Designing a minibinder against a DUF721 domain-containing protein

The site on this DUF721 domain-containing protein, from the Terrabacteria group, posed a problem of mixed chemistry. Its helices set leucines and isoleucine among arginines, glutamate and polar amides, so a binder had to cover greasy side chains without stranding the charges beside them.

Target sequence: MDKLGKVLPRVLARQPNNRQIAELRIRLAFLELMGPQLATNFQEITVRGGTLAVATDNPALAHQLRLDAGGLISRLNAMVLPRPVRALKVRSGRGRAAGP

Starting binder, 86 residues: SEEEELEEAVRELERFEGYEGGSEEEEREFRRAVLRALELLRRRAPGVLRRELRRAAELVRRSPAALQVGRDFALSAYENIRAAAQ

Predicted structure:
């Protein structure tokens, strides 16, 4: 009785093999990790491959995220299951030339 | 029908493409559209995707920062579910 050989192709065919969905799960996990107050600081959250890129116009937050990147990656990977995050890139909000 | 409701909800989400902010009324309309689509998709989604759709809805309810991610997720989930049904 070998049910595994017949089940695996159907399981694989049923699972979304959509890279875009997996990357969106990573973006959601990042927002969960930051919490609602910090989440409002991010203008962009993108994922390409194993790299999570975030943009913020809060320079102190950007600096702190860069310092803590390894720890943040570890915590994300404890939460996010479809694929690992290998790098965090942080852009400062340099598009703020015009003030309030 | 449920199929027509979902297609209409997805079409409404597409109208918010490129949304970069606006009045409080526009934000409420955008949030309502995203939540409606996420709810309809959750009813049809396989188990693994259903949990993530619920998480997305929770974030959208409490964070304007999640509106664009929530919209993108709903549109991608729709494409995934539609492709699986073919």
């Amino acid at each position: 009785m070998d049910k595994l050989g017949k089940v695996l192709p159907r399981v694989l065919a049923r699972q979304p093999n959509n890279r875009q969905i997996a990357e969106l799960r990573i973006r959601l996990a990042f927002l969960e990790l930051m919490g609602p107050q910090l989440a409002t600081n991010f203008q962009e959250i993108t994922v390409r491959g194993g790299t999570l890129a975030v943009a913020t116009d809060n320079p102190a937050l950007a600096h702190q995220l860069r310092l803590d990147a390894g720890g943040l990656i570890s915590r994300l990977n404890a939460m996010v299951l479809p694929r690992p995050v290998r790098a965090l890139k942080v852009r400062s909000g340099r598009g703020r030339a015009a003030g309030p | 029908s449920e199929e027509e409701e979902l297609e209409e909800a997805v079409r409404e989400l597409e109208r918010f493409e490129g949304y970069e902010g606006g009045s409080e009324e526009e934000e409420r309309e955008f949030r309502r559209a995203v939540l409606r689509a996420l709810e309809l998709l959750r009813r049809r989604a396989p188990g693994v995707l259903r949990r993530e759709l619920r998480r997305a809805a929770e974030l959208v309810r409490r964070s304007p920062a999640a509106l664009q991610v929530g919209r993108d997720f709903a549109l991608s989930a729709y494409e995934n579910i539609r492709a699986a049904a073919q």

All structures and binding effects here were computed and would need experimental confirmation. A script chose the changes, and each mutant was built on and compared with the best design so far, called the template. Changes always refer to the binder, which faced the target with helices 3 and 4.

V69→E replaced a helix 4 valine that rested against target R27, L28 and L31. It amounted to a predicted downgrade to binding, and the starting design stayed as the template. No reliable pose emerged, probably because burying a carboxylate against leucines is costly.

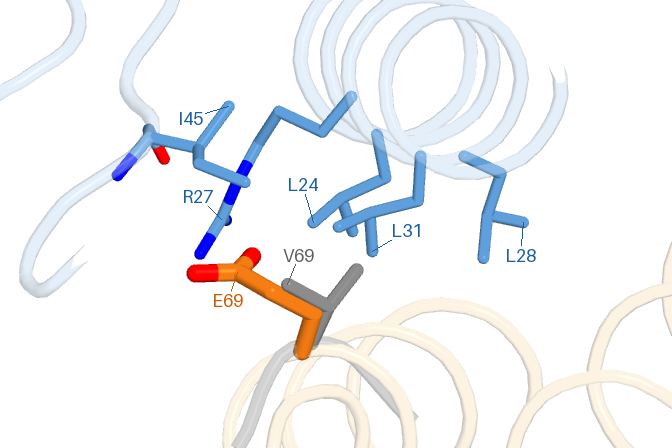
V69→E laid onto the template's pose near target R27, L28 and L31, with the old side chain gray, the new one orange and target residues blue. Dashes in these pictures mark polar contacts in a single prediction; the discussion ignores those that don't recur across predictions.

S76→H altered a helix 4 serine that hydrogen-bonded to target Q20 and lay against I21. It made for a worse binder in the prediction. The complex could not be placed with confidence, and the ring may have been too large for this spot.

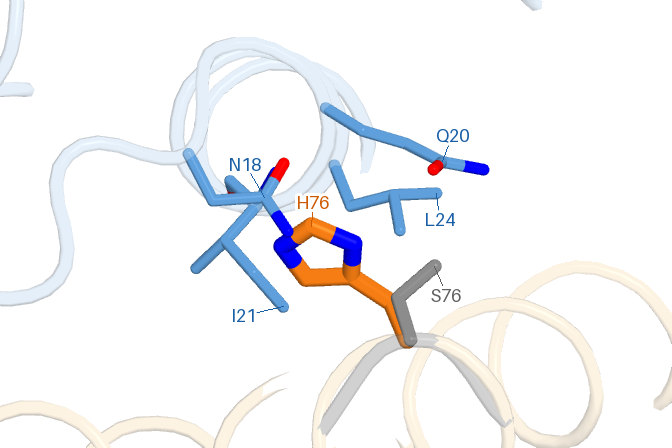
S76→H laid onto the template's pose near target Q20, I21 and L24.

R55→W/A56→I/R62→K fell in helix 3, where R55 formed a salt bridge with target E32, A56 grazed L28 and R62 grazed P36. Judged against the template, it conferred diminished predicted binding. With no trustworthy pose, the lost charge pair and the added bulk could not be told apart as causes.

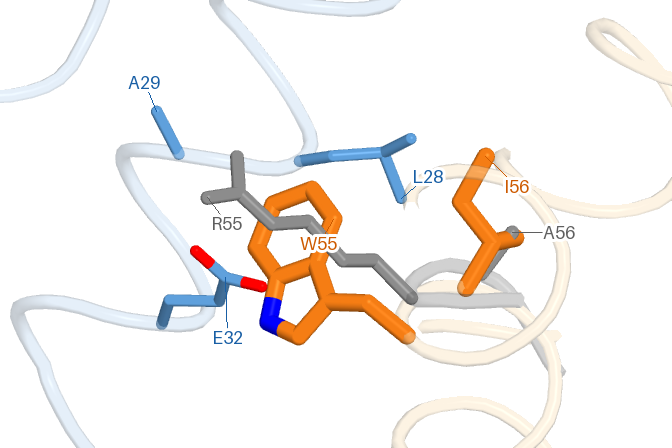
R55→W/A56→I laid onto the template's pose near target L28, A29 and E32.

A65→L enlarged a helix 4 alanine that sat on target A39. It rendered the binder less sticky in the model. The pose was uncertain, and a branched side chain may have fitted poorly there.

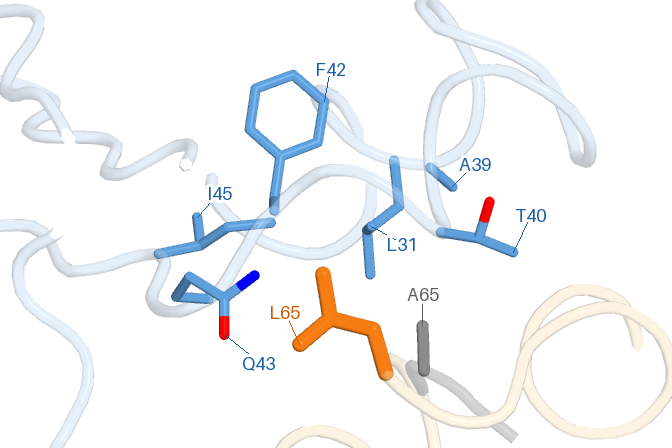
A65→L near target L31, A39 and T40.

R55→K/A65→V/S76→A changed the residues facing target E32, A39 and Q20/I21, respectively. Association was predicted to be disfavored relative to the template. No dependable pose was found, and although branching at 65 was again a suspect, no single change could be blamed.

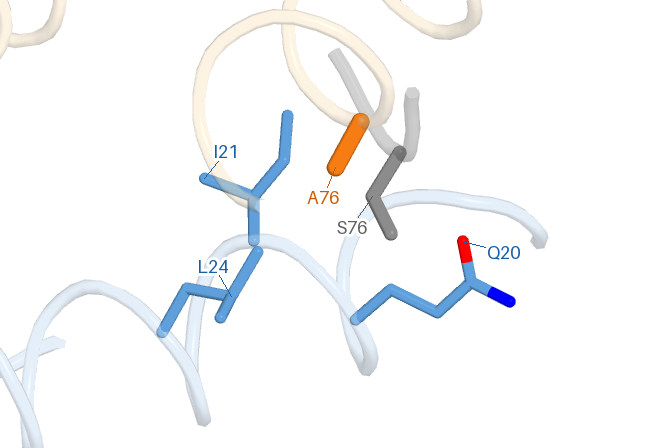
S76→A near target Q20, I21 and L24.

E52→R/L59→K/D72→P replaced a glutamate lying on target R25, a leucine covering L28, L31 and E32, and an aspartate paired with R27. The set was a computed step down in binding and gave no settled pose. Each change had a plausible cost: like charges meeting at R25, a charge on the leucine patch, and a proline within helix 4.

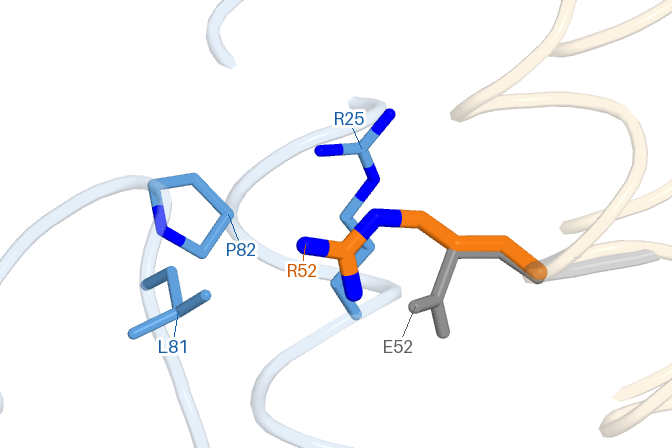
E52→R laid onto the template's pose near target R25, L81 and P82.

R62→L changed the arginine that only brushed target P36. Against the target, it made for a worse predicted binder. The pose became unreliable, which so light a contact did not explain.

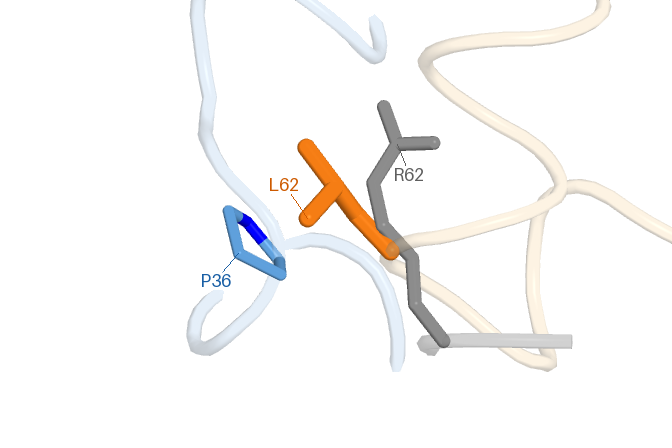
R62→L beside target P36.

F30→L/E52→W/S76→A combined a helix 2 position that had no lasting target contact with the residues on target R25 and Q20/I21. It conferred greatly improved predicted binding and became the template. W52 spread across R25, L28 and V80, A76 rested on Q20, and L30 stayed clear of the target. Binder L49 also reached target I21, and binder S63 reached P36. An indole suits both an arginine's flat face and aliphatic neighbors, so W52 was the likeliest contributor, though it was never tested alone.

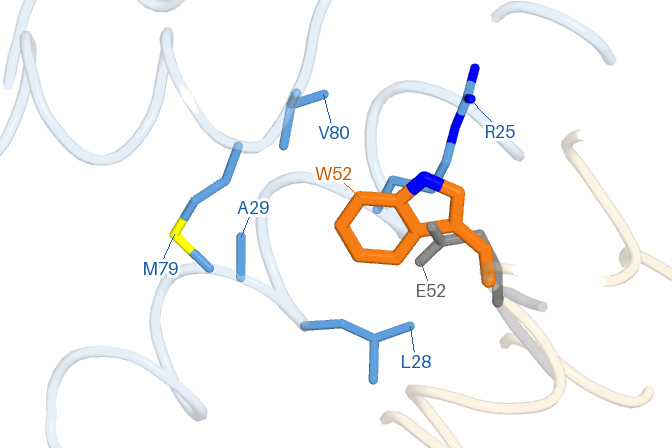
E52→W among target R25, L28 and V80.

R55→Y/D72→E/A76→L altered the salt bridge partners of target E32 and R27 and the alanine on Q20. It left the binder much less sticky in the prediction. No credible pose remained. Leucine may have crowded position 76, as histidine seemed to, but the other changes could have contributed.

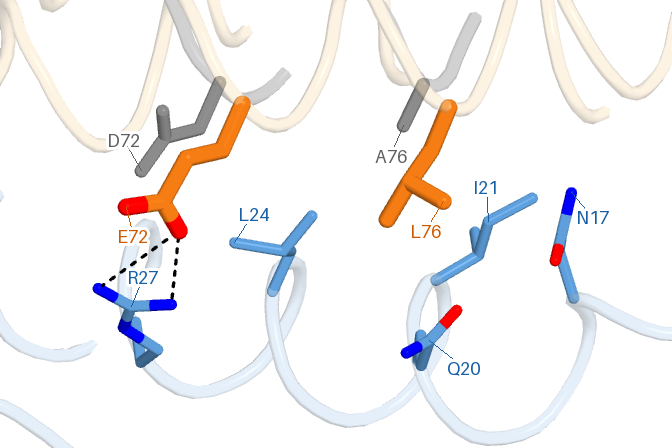
A76→L/D72→E near target Q20, I21, L24 and R27.

G70→A added a methyl group to a helix 4 glycine with no steady contact. Association was predicted to be favored over the template, and the mutant took its place. A70 only skimmed target L28, so the gain may have come largely from alanine's stronger preference for a helix. In this model the backbone of binder A76 also hydrogen-bonded to target N17.

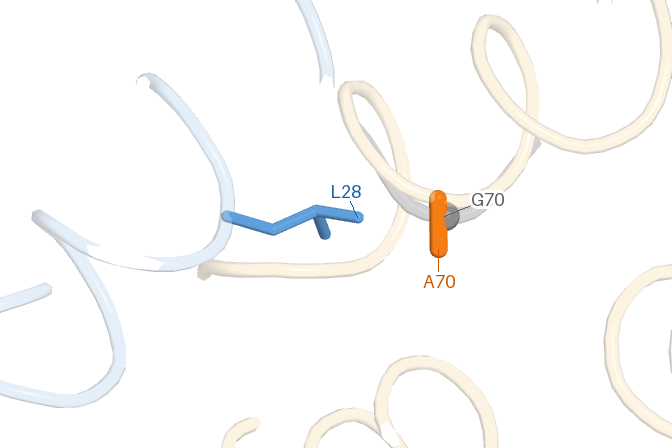
G70→A beside target L28.

S63→N/P64→S/D72→E changed the loop serine on target P36, the noncontacting proline that began helix 4, and the partner of R27. It was a large predicted downgrade. Yet N63 kept P36 and added a hydrogen bond to the backbone of L31, while E72 kept the salt bridge and S64 stayed off the target. The contacts did not account for the loss, which may have reflected a disturbed turn between the helices.

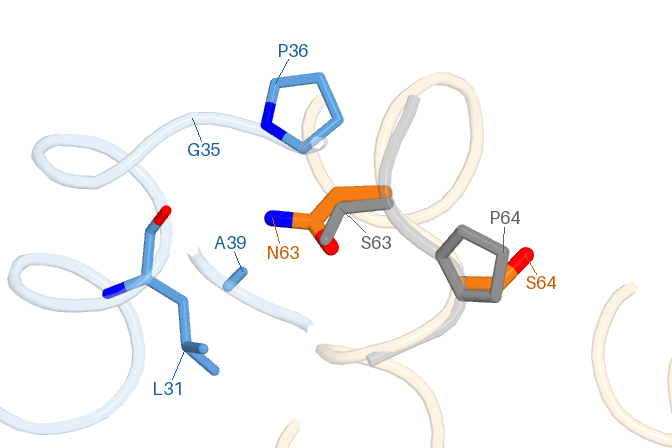
S63→N/P64→S near target L31, P36 and A39.

E20→D/A76→G/E79→S involved a loop residue without target contacts, the alanine against target N17, Q20 and I21, and a helix 4 glutamate grazing N17 and Q20. It made for a far worse binder in the model. S79 hydrogen-bonded to N17 and binder N80 gained I21, but G76 hardly reached I21 and L24, and binder F73 lost I21. Glycine probably thinned the packing and loosened the helix.

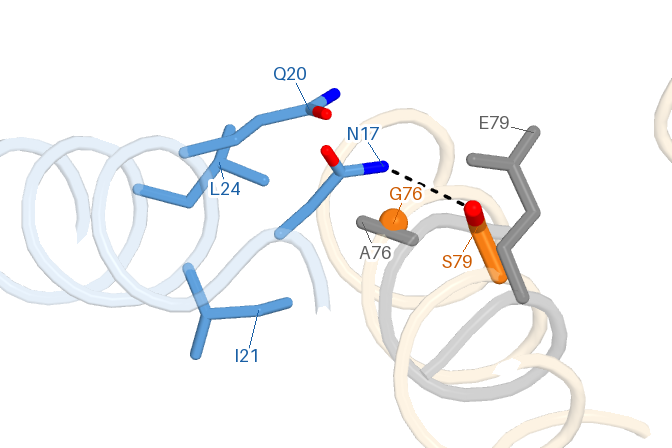
A76→G/E79→S near target N17, Q20, I21 and L24.

E27→D/S63→N/A76→S changed a noncontacting helix 2 glutamate, the serine on target P36 and the same alanine. Compared with the template, it conferred sharply diminished predicted binding. N63 still met P36, and S76 hydrogen-bonded to Q20 but gave up the alanine's packing and its bond to N17. Binder A56 lost target L28, and binder N80 lost its bond to N17. Serine seemed a poor trade, although N63 had now appeared in two large losses.

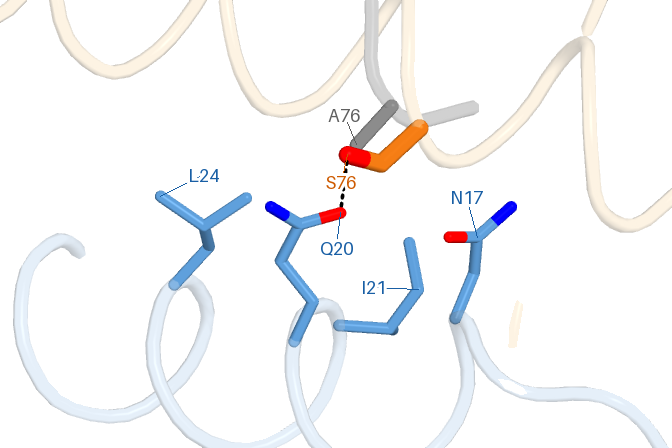
A76→S near target N17, Q20 and I21.

R55→E/A65→K/V69→S altered the partner of target E32, the alanine on A39 and T40, and the valine on R27, L28 and L31. It rendered the binder about as sticky as before in the prediction, and the template stayed. E55 switched to a salt bridge with R25, K65 kept A39 and hydrogen-bonded to the backbone of F42, and S69 lost L31. Binder W52 gained target L81, P82 and a bond to the V80 backbone, while it and A56 left L28. Gains and losses may have cancelled. Neither the E32 bridge nor a small residue at 65 appeared indispensable.

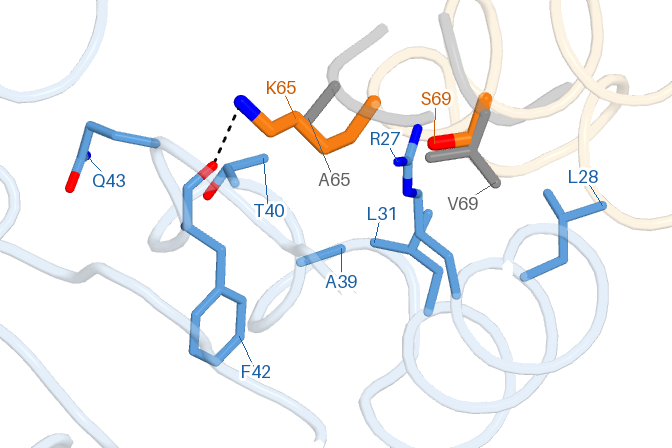
V69→S/A65→K near target R27, L28, L31, A39 and F42.

V48→I/R55→K/F73→Y changed a helix 3 valine grazing target R25, the partner of E32, and a helix 4 phenylalanine spanning I21, L24, R25 and L28. Association was strongly disfavored in the computation. I48 packed against R25, K55 held the bridge, and Y73 kept the ring's contacts while hydrogen-bonding to R25. However, binder L59 lost target L31, and binder N80 lost its bond to N17. The hydroxyl may have shifted the helices, but the cause was not isolated.

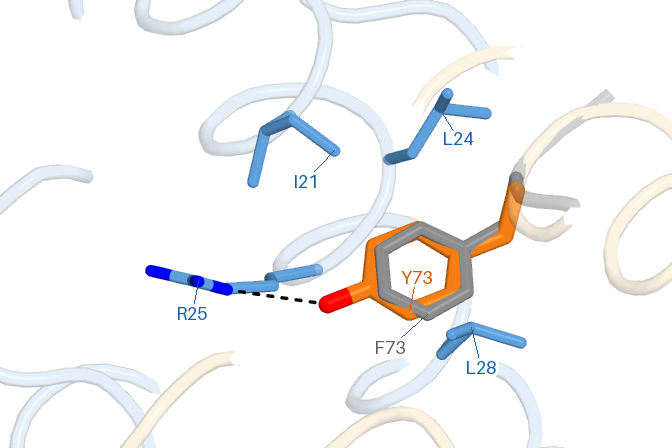
F73→Y among target I21, L24, R25 and L28.

R62→I/A66→V/E79→Q changed residues in glancing contact with target P36, L31 and N17/Q20, respectively. It counted as a major predicted downgrade, with no convincing pose. Isoleucine and valine branch close to the backbone and suit helices less well, and every mutant lacking R62 had fared poorly, but the reason remained unclear.

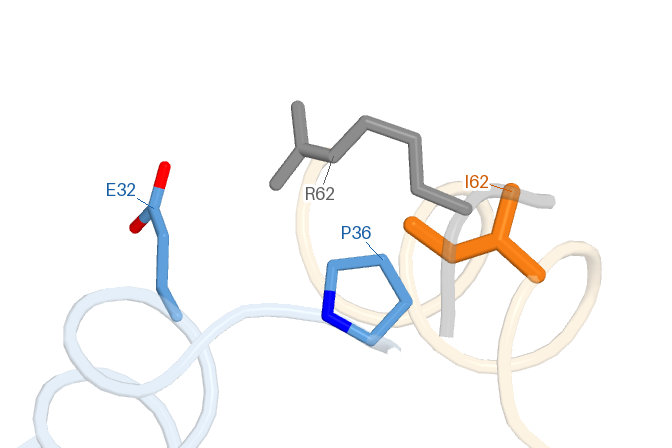
R62→I near target E32 and P36.

V48→E/V69→T/D72→E altered the valine grazing target R25, the valine on R27, L28 and L31, and the aspartate paired with R27. It made for a better predicted binder and became the template. E48 touched R25 only lightly, T69 kept the valine's contacts, and E72 held the bridge while also lying against L24. The longer glutamate and the extra negative charge near arginines may have helped, though none could be credited alone. E72 had also appeared in two large losses, which pointed toward its companions in those mutants.

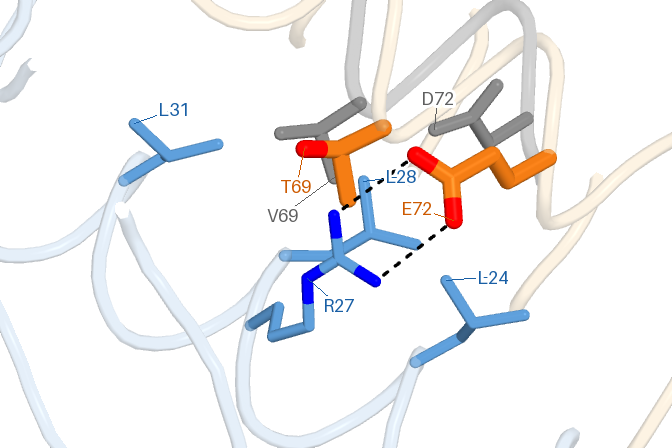
V69→T/D72→E near target L24, R27, L28 and L31.

E20→A trimmed a loop glutamate with no persistent target contact. Judged against the template, it conferred essentially no change in predicted binding and was not kept. A20 likewise made no steady contact, as suited a position outside the interface, although binder A56 lost target L28.

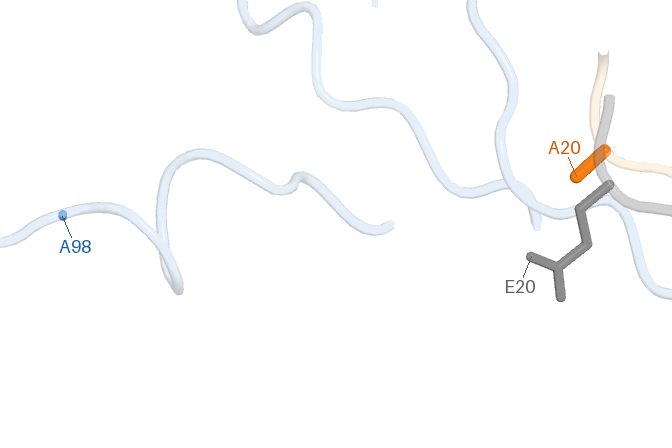
E20→A with target A98.

A84→L enlarged an alanine near the end of helix 4 that just reached target R10. It left the binder no more or less sticky in the model and was not kept. L84 found no stable contact, so the added bulk presumably had nothing to cover.

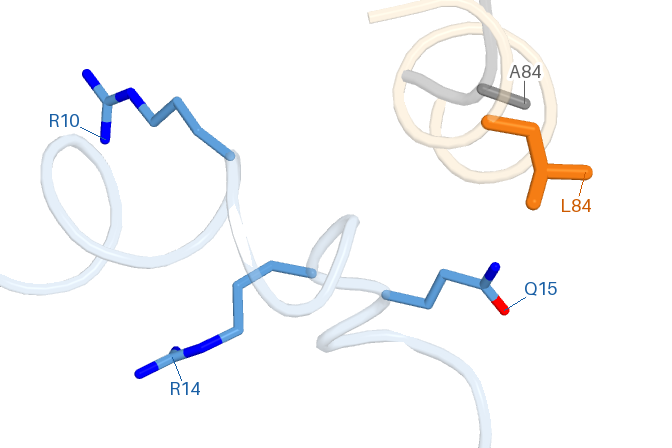
A84→L near target R10, R14 and Q15.

The best design carried F30→L/V48→E/E52→W/V69→T/G70→A/D72→E/S76→A. It was predicted to bind far better than the start, with a confidently modelled interface.

Final binder: SEEEELEEAVRELERFEGYEGGSEEEERELRRAVLRALELLRRRAPGELRRWLRRAAELVRRSPAALQTAREFALAAYENIRAAAQ

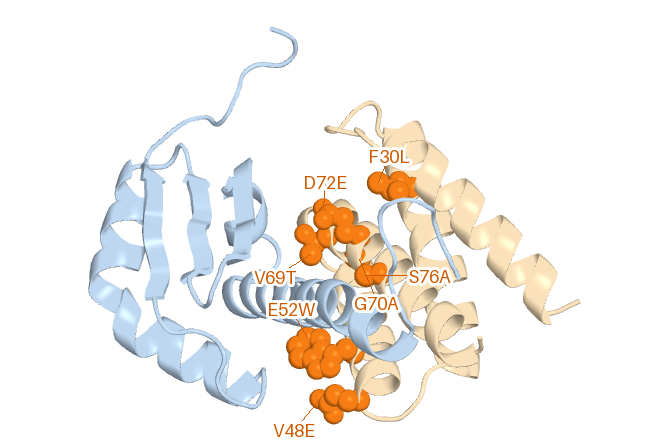
The final complex, with the target pale blue, the binder pale orange and side chains that differ from the start as orange spheres.

The predictions favored a hydrophobic center built around target L28. Binder W52 covered R25, L28 and V80, L59 covered L28, L31 and E32, and F73 covered L24, R25 and L28, with L49 on I21 and A56 on L28. Position 69 suited a compact, uncharged valine or threonine, and alanine was preferred to glycine at 70. At the edges, the favored design had an acid at 72 facing target R27, alanine at 76 against Q20, N80 hydrogen-bonding to N17 and N18, S63 on P36, and A65 on A39 and T40. R55 paired with target E32, though glutamate was tolerated there in one combination.

The predictions argued most directly against glutamate at 69, histidine at 76, and leucine at 62 or 65, each tested alone. Other departures from alanine at 76, asparagine at 63, tyrosine at 73, lysine at 59 and proline at 72 were suspect only as parts of losing combinations. Extra hydrogen bonds did not reliably improve predicted binding, and the favored designs kept close packing on the target's leucines along with helix-friendly residues.